Shaping an antibody against S-adenosylmethionine decarboxylase

Let's begin with a tryptophan. It sits on a strand of our target, S-adenosylmethionine decarboxylase, close to a helix that carries both greasy and charged side chains. Our binder is an antibody Fv, and we are going to mutate it round by round. Every structure and outcome you will meet is a computed prediction, with no measurement behind it.

Here is the target: MIYHKHLLVNAKVNNPINTEESGIEFLKNLVNQINMKIIKGPFASYVDAPGNRGLTAIVMIETSHIAFHIWDELDPALIQFDLYTCGQLDLDAVLKTFGSQFDIKEIDWVLFDRESGFVVEAQSS

And here is the starting design: VH: EVQLVESGGGLVQPGGSLRLSCAASGFTLSDYSMHWVRQAPGKGLEWVAYINLSKGRISYADSVKGRFTISADTSKNTAYLQMNSLRAEDTAVYYCARGGDNKIDKLALGYWGQGTLVTVSS VL: DIQMTQSPSSLSASVGDRVTITCRASQSIRMFLAWYQQKPGKAPKLLIYSADTLQSGVPSRFSGSRSGTDFTLTISSLQPEDFATYYCQQSLNLPLTFGQGTKVEIK

The predicted pose of the binder on its target:
Amino acid sequence: MIYHKHLLVNAKVNNPINTEESGIEFLKNLVNQINMKIIKGPFASYVDAPGNRGLTAIVMIETSHIAFHIWDELDPALIQFDLYTCGQLDLDAVLKTFGSQFDIKEIDWVLFDRESGFVVEAQSS
Amino acid sequence: EVQLVESGGGLVQPGGSLRLSCAASGFTLSDYSMHWVRQAPGKGLEWVAYINLSKGRISYADSVKGRFTISADTSKNTAYLQMNSLRAEDTAVYYCARGGDNKIDKLALGYWGQGTLVTVSS
Amino acid sequence: DIQMTQSPSSLSASVGDRVTITCRASQSIRMFLAWYQQKPGKAPKLLIYSADTLQSGVPSRFSGSRSGTDFTLTISSLQPEDFATYYCQQSLNLPLTFGQGTKVEIK
Repeated sequence: MIYHKHLLVNAKVNNPINTEESGIEFLKNLVNQINMKIIKGPFASYVDAPGNRGLTAIVMIETSHIAFHIWDELDPALIQFDLYTCGQLDLDAVLKTFGSQFDIKEIDWVLFDRESGFVVEAQSS
Repeated sequence: EVQLVESGGGLVQPGGSLRLSCAASGFTLSDYSMHWVRQAPGKGLEWVAYINLSKGRISYADSVKGRFTISADTSKNTAYLQMNSLRAEDTAVYYCARGGDNKIDKLALGYWGQGTLVTVSS
Repeated sequence: DIQMTQSPSSLSASVGDRVTITCRASQSIRMFLAWYQQKPGKAPKLLIYSADTLQSGVPSRFSGSRSGTDFTLTISSLQPEDFATYYCQQSLNLPLTFGQGTKVEIK
């Protein structure tokens, strides 16, 4: 069965990831926790541009991709995260991985079913 | 130390009014969501109302909409439940409870007061 | 509204027994399920949130698990202080809804 799931997460955290190695390790751990397989990467790059400093990381998984950006000039730091998959998505595992990795000040998320547009399947309260 | 203390319960006739208070200490009220949950004698738990000051959100159970009003006073660090047009079926112990302790599971209720009894009887 | 169905409604067990209480949601609530303990005359106390995460200060003999819309609270070795009524609660959406409760009596 083919799914069309897109998870978007917006989080504000006190302990951002700011090294390429740590961004790569986070994605490897996340892919393992959601029982998916990496096909390319992860790749990470730290952007050192004033007003836009932060880490970008991405991984191609067998069922699509995961990417995130962390802006560490903000206090708390801002994370924008997206996970698109044509397989089943273990949202519980994604959220628990965020909770174990980060000291979260705020988090909001939405899970879309994108088969016929943008239908909200679930969202944070 | 986090504490929630309810007050304002008592005996009231049908159609009457009461105002419940939930005095919070050990935390800032506007950093969390506050809920009222009631329990009729010998019965289970029923959610009544919710306020989240930081998101500007209020919600009520259908059984109390139009009769009950939740509010908060941040200067007194206190939440309130104004109960109007009371009915016999509103007889219960009323608890205030705090949500938002876990930022992911925001509607789990981590701290509870000891409750205040409201009896609606003719 | 999301309905929560608990079973059993009551049970009796001996100190040291493994106790299992189940809760079923009428629709998917993902991991958003909490378990509470309530002793007579007292407020409910949060035991578990997010289906399987112990609240701080809760003994490790309590555990939770999820399989689809079925959730389980387990007490691995029942203690005298575990005599209480237990409630599940979906924490996904308002209105919050609770199971009917399970009364655990110690023989």

Numbering runs sequentially along each chain and follows no antibody scheme. Our tryptophan is the target's W109, and the helix presents L91, D92, L95 and K96. At the outset, light-chain CDR-L1 lies against both, light-chain D52 and R66 form salt bridges with target K96 and D92, and heavy-chain CDR-H3 reaches target L95, I104, I107 and D108.

1. We start with light-chain S to R at position 50, in CDR-L2. The mutation is predicted to be strongly unfavorable for binding. The serine only grazes target K96, and with arginine the antibody cannot be placed reliably at all. Plausibly, a long, positive side chain is unwelcome beside a lysine. We keep the starting design.

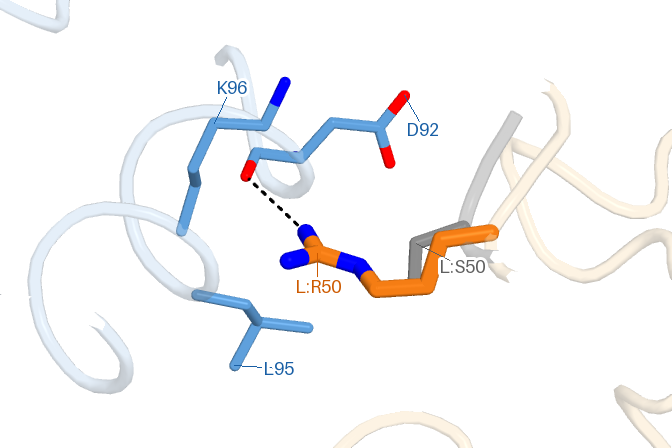
Light-chain S to R at position 50, with the old side chain gray, the new one orange, and target D92, L95 and K96 blue. Here and below, any dashes link polar atoms that lie close in one sampled model; the discussion ignores those that don't recur across predictions.

2. Next comes heavy-chain K to P at position 106, in CDR-H3. This variant is a keeper, predicted to bind better. The lysine forms a salt bridge with target D108 and a hydrogen bond to the backbone of target I107. Proline has no lasting contact, though heavy-chain K55 gains a hydrogen bond to the backbone of target S125. The contacts hardly explain the gain; perhaps proline stiffens the loop in a useful shape. This is now the best design so far.

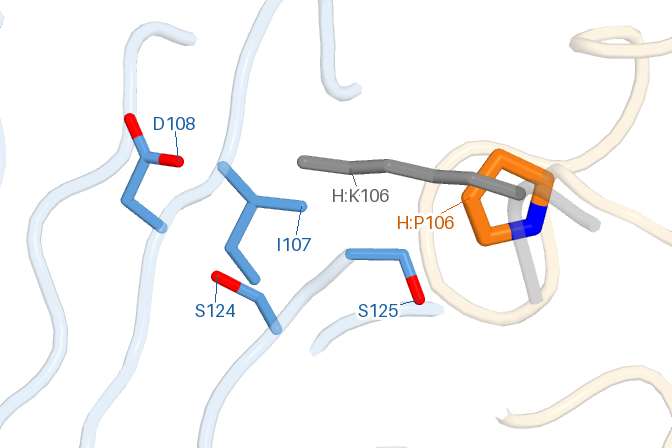
Heavy-chain K to P at position 106, with target I107, D108, S124 and S125.

3. Now we pair heavy-chain I to T at position 104, in CDR-H3, with light-chain T to Y at position 53, in CDR-L2. Together they likely disfavor complex formation, by a wide margin. The isoleucine rests against target L95 and K96, whereas the smaller, polar threonine only brushes target L95, I104 and I107. The tyrosine turns a glancing contact with K96 into real packing. Lost hydrophobic contact is a reasonable suspect, but we cannot separate the mutations, and neither is kept.

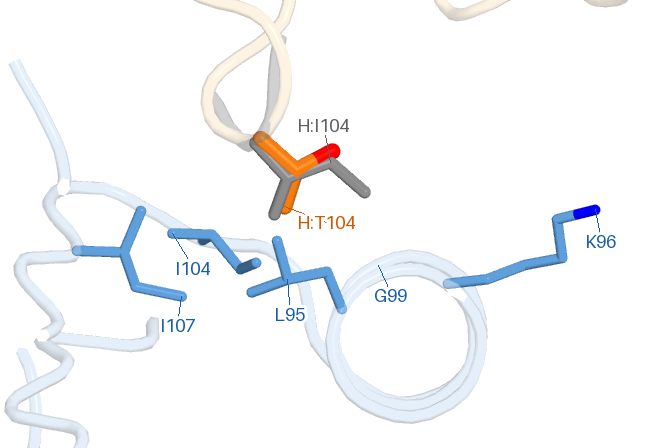
Heavy-chain I to T at position 104, with target L95, K96, G99, I104 and I107.

4. Take heavy-chain I to L at position 104, with light-chain F to Y at position 32, in CDR-L1. The pair is predicted to be unfavorable for binding. Leucine retains target L95 but trades K96 for target I104 and I107. The phenylalanine sits against target W109, while tyrosine only skims W109 and L95. Light-chain R30 leaves target L91 and E121 for D92, and light-chain L92 loses its backbone hydrogen bond to target S125. Even conservative substitutions can rearrange their neighbors. We discard both.

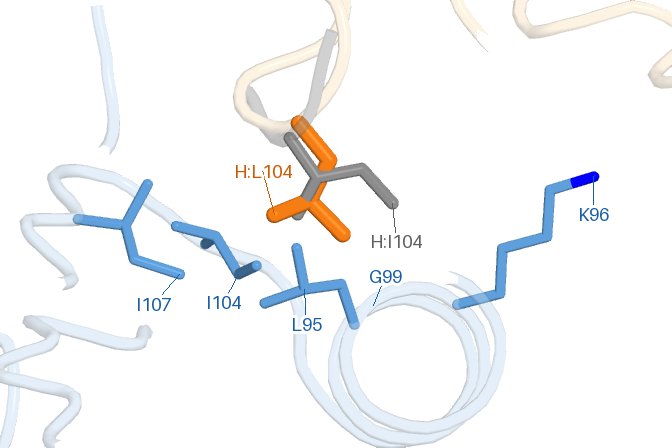
Heavy-chain I to L at position 104, with target L95, K96, G99, I104 and I107.

5. This round combines light-chain D to W at position 52, in CDR-L2, and L to N at position 92, in CDR-L3. We drop the variant, whose predicted binding is far worse. Tryptophan lies against target K96 but cannot replace the aspartate's salt bridge, and asparagine loses the backbone hydrogen bond to target S125. Light-chain M31, F32 and S50 also lose contacts, although heavy-chain K55 gains a hydrogen bond to target I107. The missing charge pair may matter, but it is not tested alone.

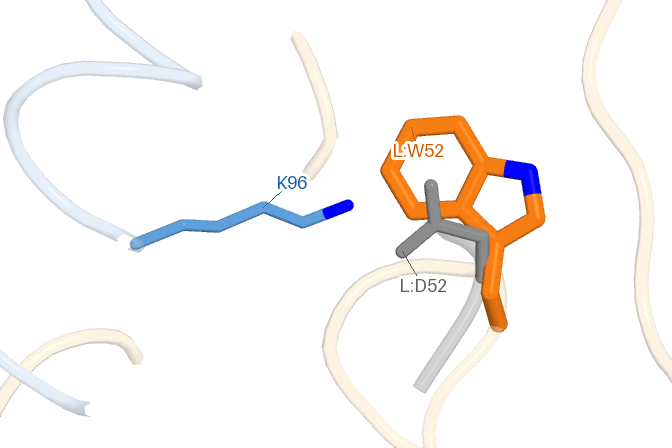
Light-chain D to W at position 52, with target K96.

6. We try heavy-chain D to S at position 31, in CDR-H1, and light-chain M to I at position 31, in CDR-L1. The combination likely disfavors complex formation. Neither heavy-chain residue engages the target consistently. The methionine lies across target D92, L95 and K96, and its backbone hydrogen-bonds to D92. Isoleucine gives up L95 and that bond, light-chain F32 leaves target W109, and light-chain R30 shifts from target E121 to D92. A flexible, unbranched side chain may follow this helix better. Neither mutation goes forward.

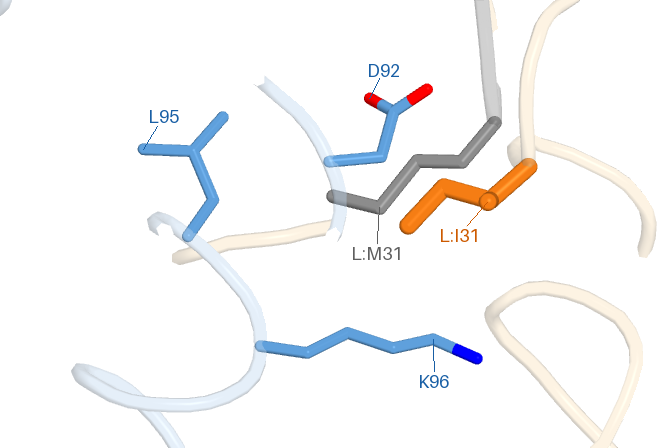
Light-chain M to I at position 31, with target D92, L95 and K96.

7. Here we make light-chain R to L at position 30 and M to K at position 31, both in CDR-L1. The pair is computed to be very unfavorable for binding. Beforehand, the arginine contacts target L91 and pairs with E121, while the methionine covers the helix. Afterward, no dependable complex emerges, so we have no new contacts to read. Placing lysine near target L95 and K96 could be costly, as could removing the salt bridge. Both are set aside.

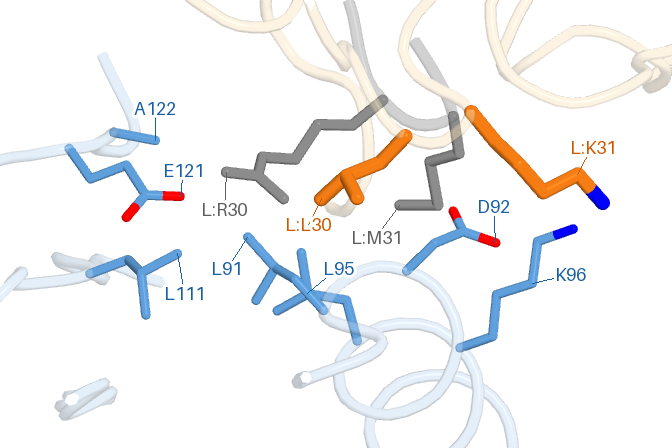
Light-chain R to L at position 30 and M to K at position 31, with target L91, D92, L95, K96, L111, E121 and A122.

8. Next are light-chain F to M at position 32 and L to P at position 94, in CDR-L3. This variant is a keeper, expected to bind the target better. Methionine gives up the ring's contact with target W109, and position 94 has no persistent contact either way. Light-chain R30 switches its salt bridge from target E121 to D92, and light-chain L92 loses its bond to target S125. The contacts do not account for the improvement, and neither mutation can claim it alone. Both enter the best design so far.

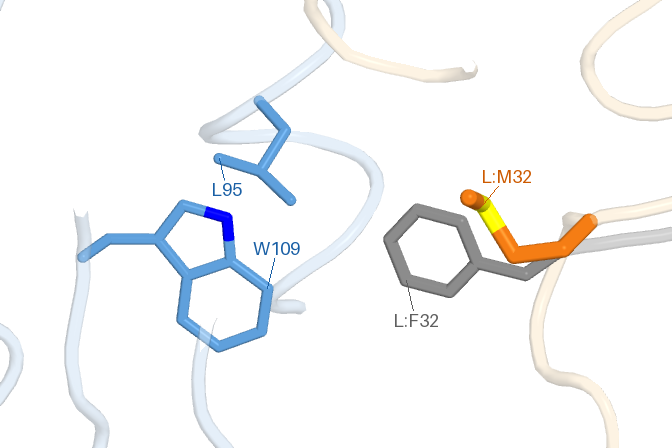
Light-chain F to M at position 32, with target L95 and W109.

9. Now consider light-chain R to Y at position 30. It likely favors complex formation. The arginine touches target L91 and pairs with D92. Tyrosine keeps L91, extends to target L111 and A122, and hydrogen-bonds to E121. Meanwhile, heavy-chain K55 engages target I107 and D108, and heavy-chain I104 reaches target G99. With just one mutation, the credit is clear, and I infer that a broad ring suits this hydrophobic patch better than a charge does. We carry it forward.

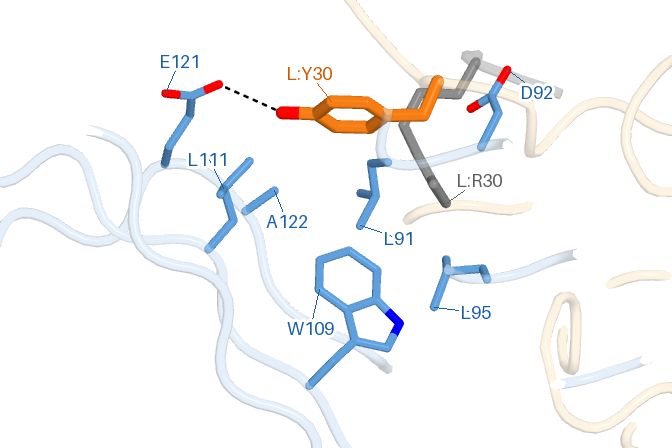
Light-chain R to Y at position 30, with target L91, D92, L95, W109, L111, E121 and A122.

10. We make light-chain M to F at position 32, restoring the original residue, along with light-chain T to W at position 53. The pair is predicted to be favorable for binding. Phenylalanine settles onto target L95 and W109, which methionine only grazes. Tryptophan covers target K96 and G99, where threonine hardly reaches K96. Light-chain N93 loses a hydrogen bond to target S125. Both rings plausibly bury more surface, though we cannot apportion the gain. Both join the best design so far.

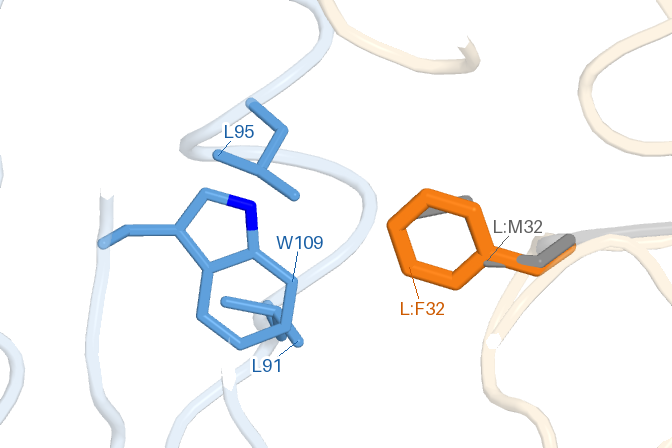
Light-chain M to F at position 32, with target L91, L95 and W109.

11. We turn to heavy-chain I to W at position 104. This variant is one to drop, with much worse predicted binding. Isoleucine fits against target L95, K96 and G99, but with tryptophan the model finds no convincing arrangement. The large ring is probably more than this space can hold.

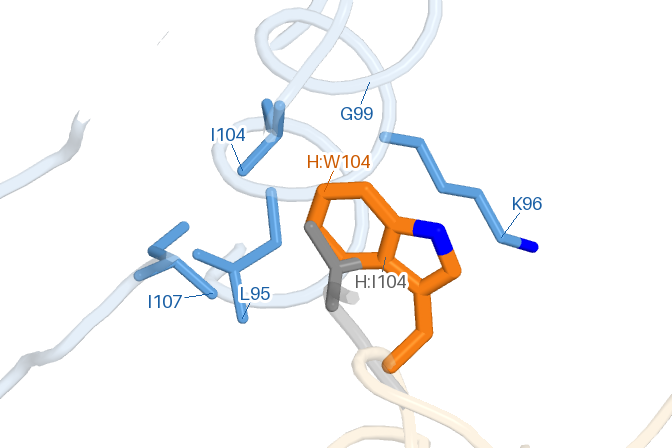
Heavy-chain I to W at position 104, with target L95, K96, G99, I104 and I107.

12. This round pairs light-chain Y to H at position 30 with light-chain D to S at position 52. Together they likely disfavor complex formation, and heavily. Histidine retains only target L91, surrendering L111, A122 and E121. Serine hydrogen-bonds to target K96 in place of the salt bridge. Heavy-chain I104 also slips from K96 toward target I104, and light-chain W53 leaves target G99. The smaller, more polar ring or the lost charge could be responsible. We keep neither.

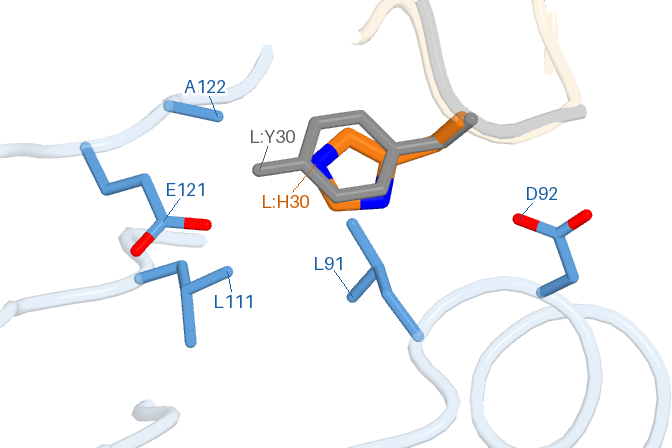
Light-chain Y to H at position 30, with target L91, D92, L111, E121 and A122.

13. We try heavy-chain R to Q at position 57, in CDR-H2, and L to I at position 107, in CDR-H3. The pair is predicted to be about neutral for binding. The arginine skims target S124 and S125, and glutamine skims just S125. Isoleucine loosens the leucine's contact with S125. Elsewhere, heavy-chain D31 pairs with target K105, and heavy-chain N102 and K103 hydrogen-bond to the target's backbone. New contacts evidently need not add up to a gain, and the best design so far stands.

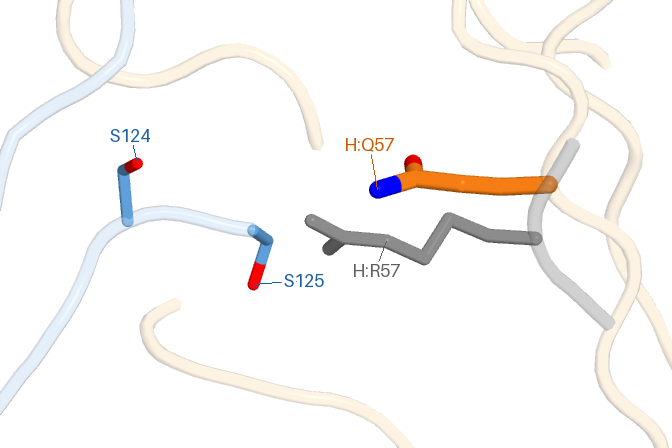
Heavy-chain R to Q at position 57, with target S124 and S125.

14. Now take heavy-chain R to H at position 57 and light-chain Y to F at position 30. This variant shows no real gain or loss in predicted binding. Histidine, like arginine, stays at the fringe near target S125. Phenylalanine preserves the packing against target L91, L111 and A122 without the hydrogen bond to E121. That suggests the ring matters more than its hydroxyl. Neither mutation is adopted.

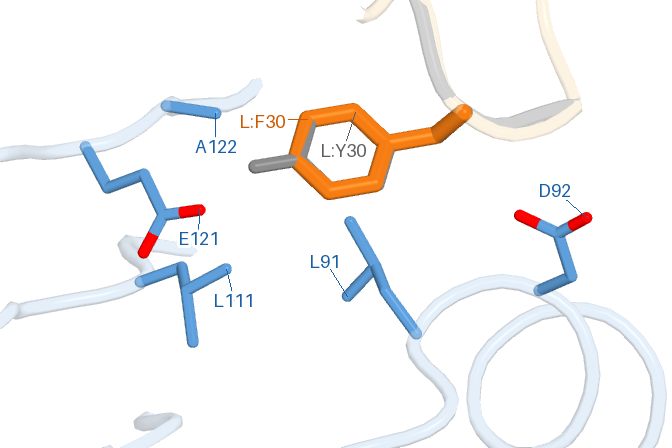
Light-chain Y to F at position 30, with target L91, D92, L111, E121 and A122.

15. We make light-chain P to Y at position 94. It likely leaves complex formation essentially unaffected. Proline only brushes target S125, and tyrosine finds no regular partner, although heavy-chain I104 picks up target I107. A ring here seems to have little to rest on, so proline stays.

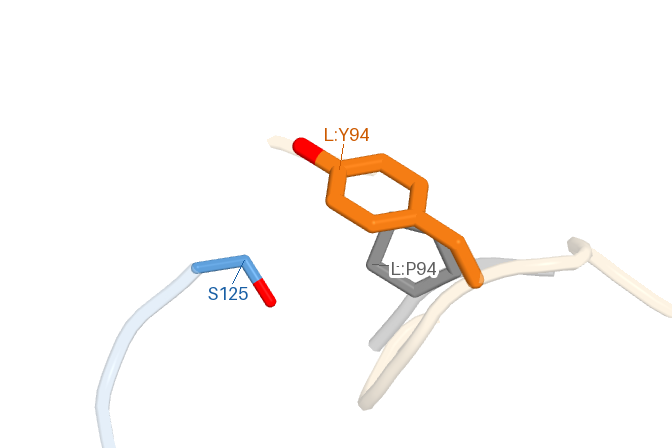
Light-chain P to Y at position 94, with target S125.

The best design overall comes from round 10. It carries heavy-chain K to P at position 106, and light-chain R to Y at position 30, T to W at position 53 and L to P at position 94. Its interface is modelled with confidence, and it is predicted to bind far better than the starting design.

Here is its sequence: VH: EVQLVESGGGLVQPGGSLRLSCAASGFTLSDYSMHWVRQAPGKGLEWVAYINLSKGRISYADSVKGRFTISADTSKNTAYLQMNSLRAEDTAVYYCARGGDNKIDPLALGYWGQGTLVTVSS VL: DIQMTQSPSSLSASVGDRVTITCRASQSIYMFLAWYQQKPGKAPKLLIYSADWLQSGVPSRFSGSRSGTDFTLTISSLQPEDFATYYCQQSLNPPLTFGQGTKVEIK

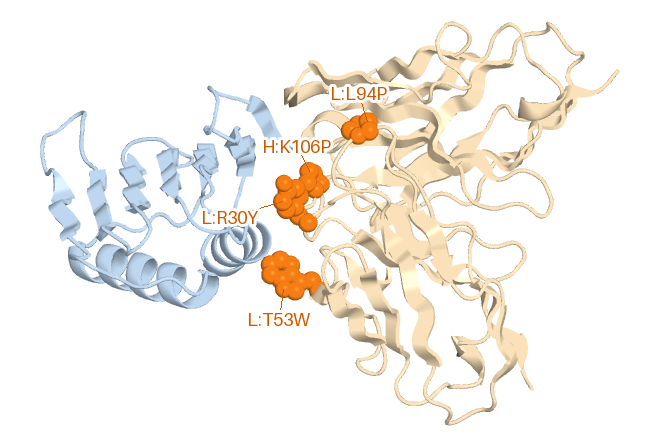
The whole final complex, with the target pale blue, the binder pale orange, and side chains that differ from the start as orange spheres.

So what does this target want? The predictions favor well-fitted hydrophobic side chains, bordered by complementary charges. On the light chain, that means tyrosine or phenylalanine at position 30 for target L91, L111 and A122, and methionine at 31 along the helix. Phenylalanine at 32 for target L95 and W109 and tryptophan at 53 over K96 and G99 are favored as a pair. Position 50 does well with a small serine, and an acid at 52 answers K96, though the evidence for that comes from paired mutations.

On the heavy chain, the predictions favor isoleucine at position 104, against the helix, and proline at 106. Heavy-chain K55 and light-chain R66 supply salt bridges to target D108 and D92, but neither is tested by mutation. Heavy-chain position 57 and light-chain position 94 appear tolerant.

The clearest things to avoid are arginine at light-chain position 50 and tryptophan at heavy-chain position 104. More tentatively, the predictions argue against a polar residue at heavy-chain 104, replacing light-chain M31, or removing the charge at light-chain 52.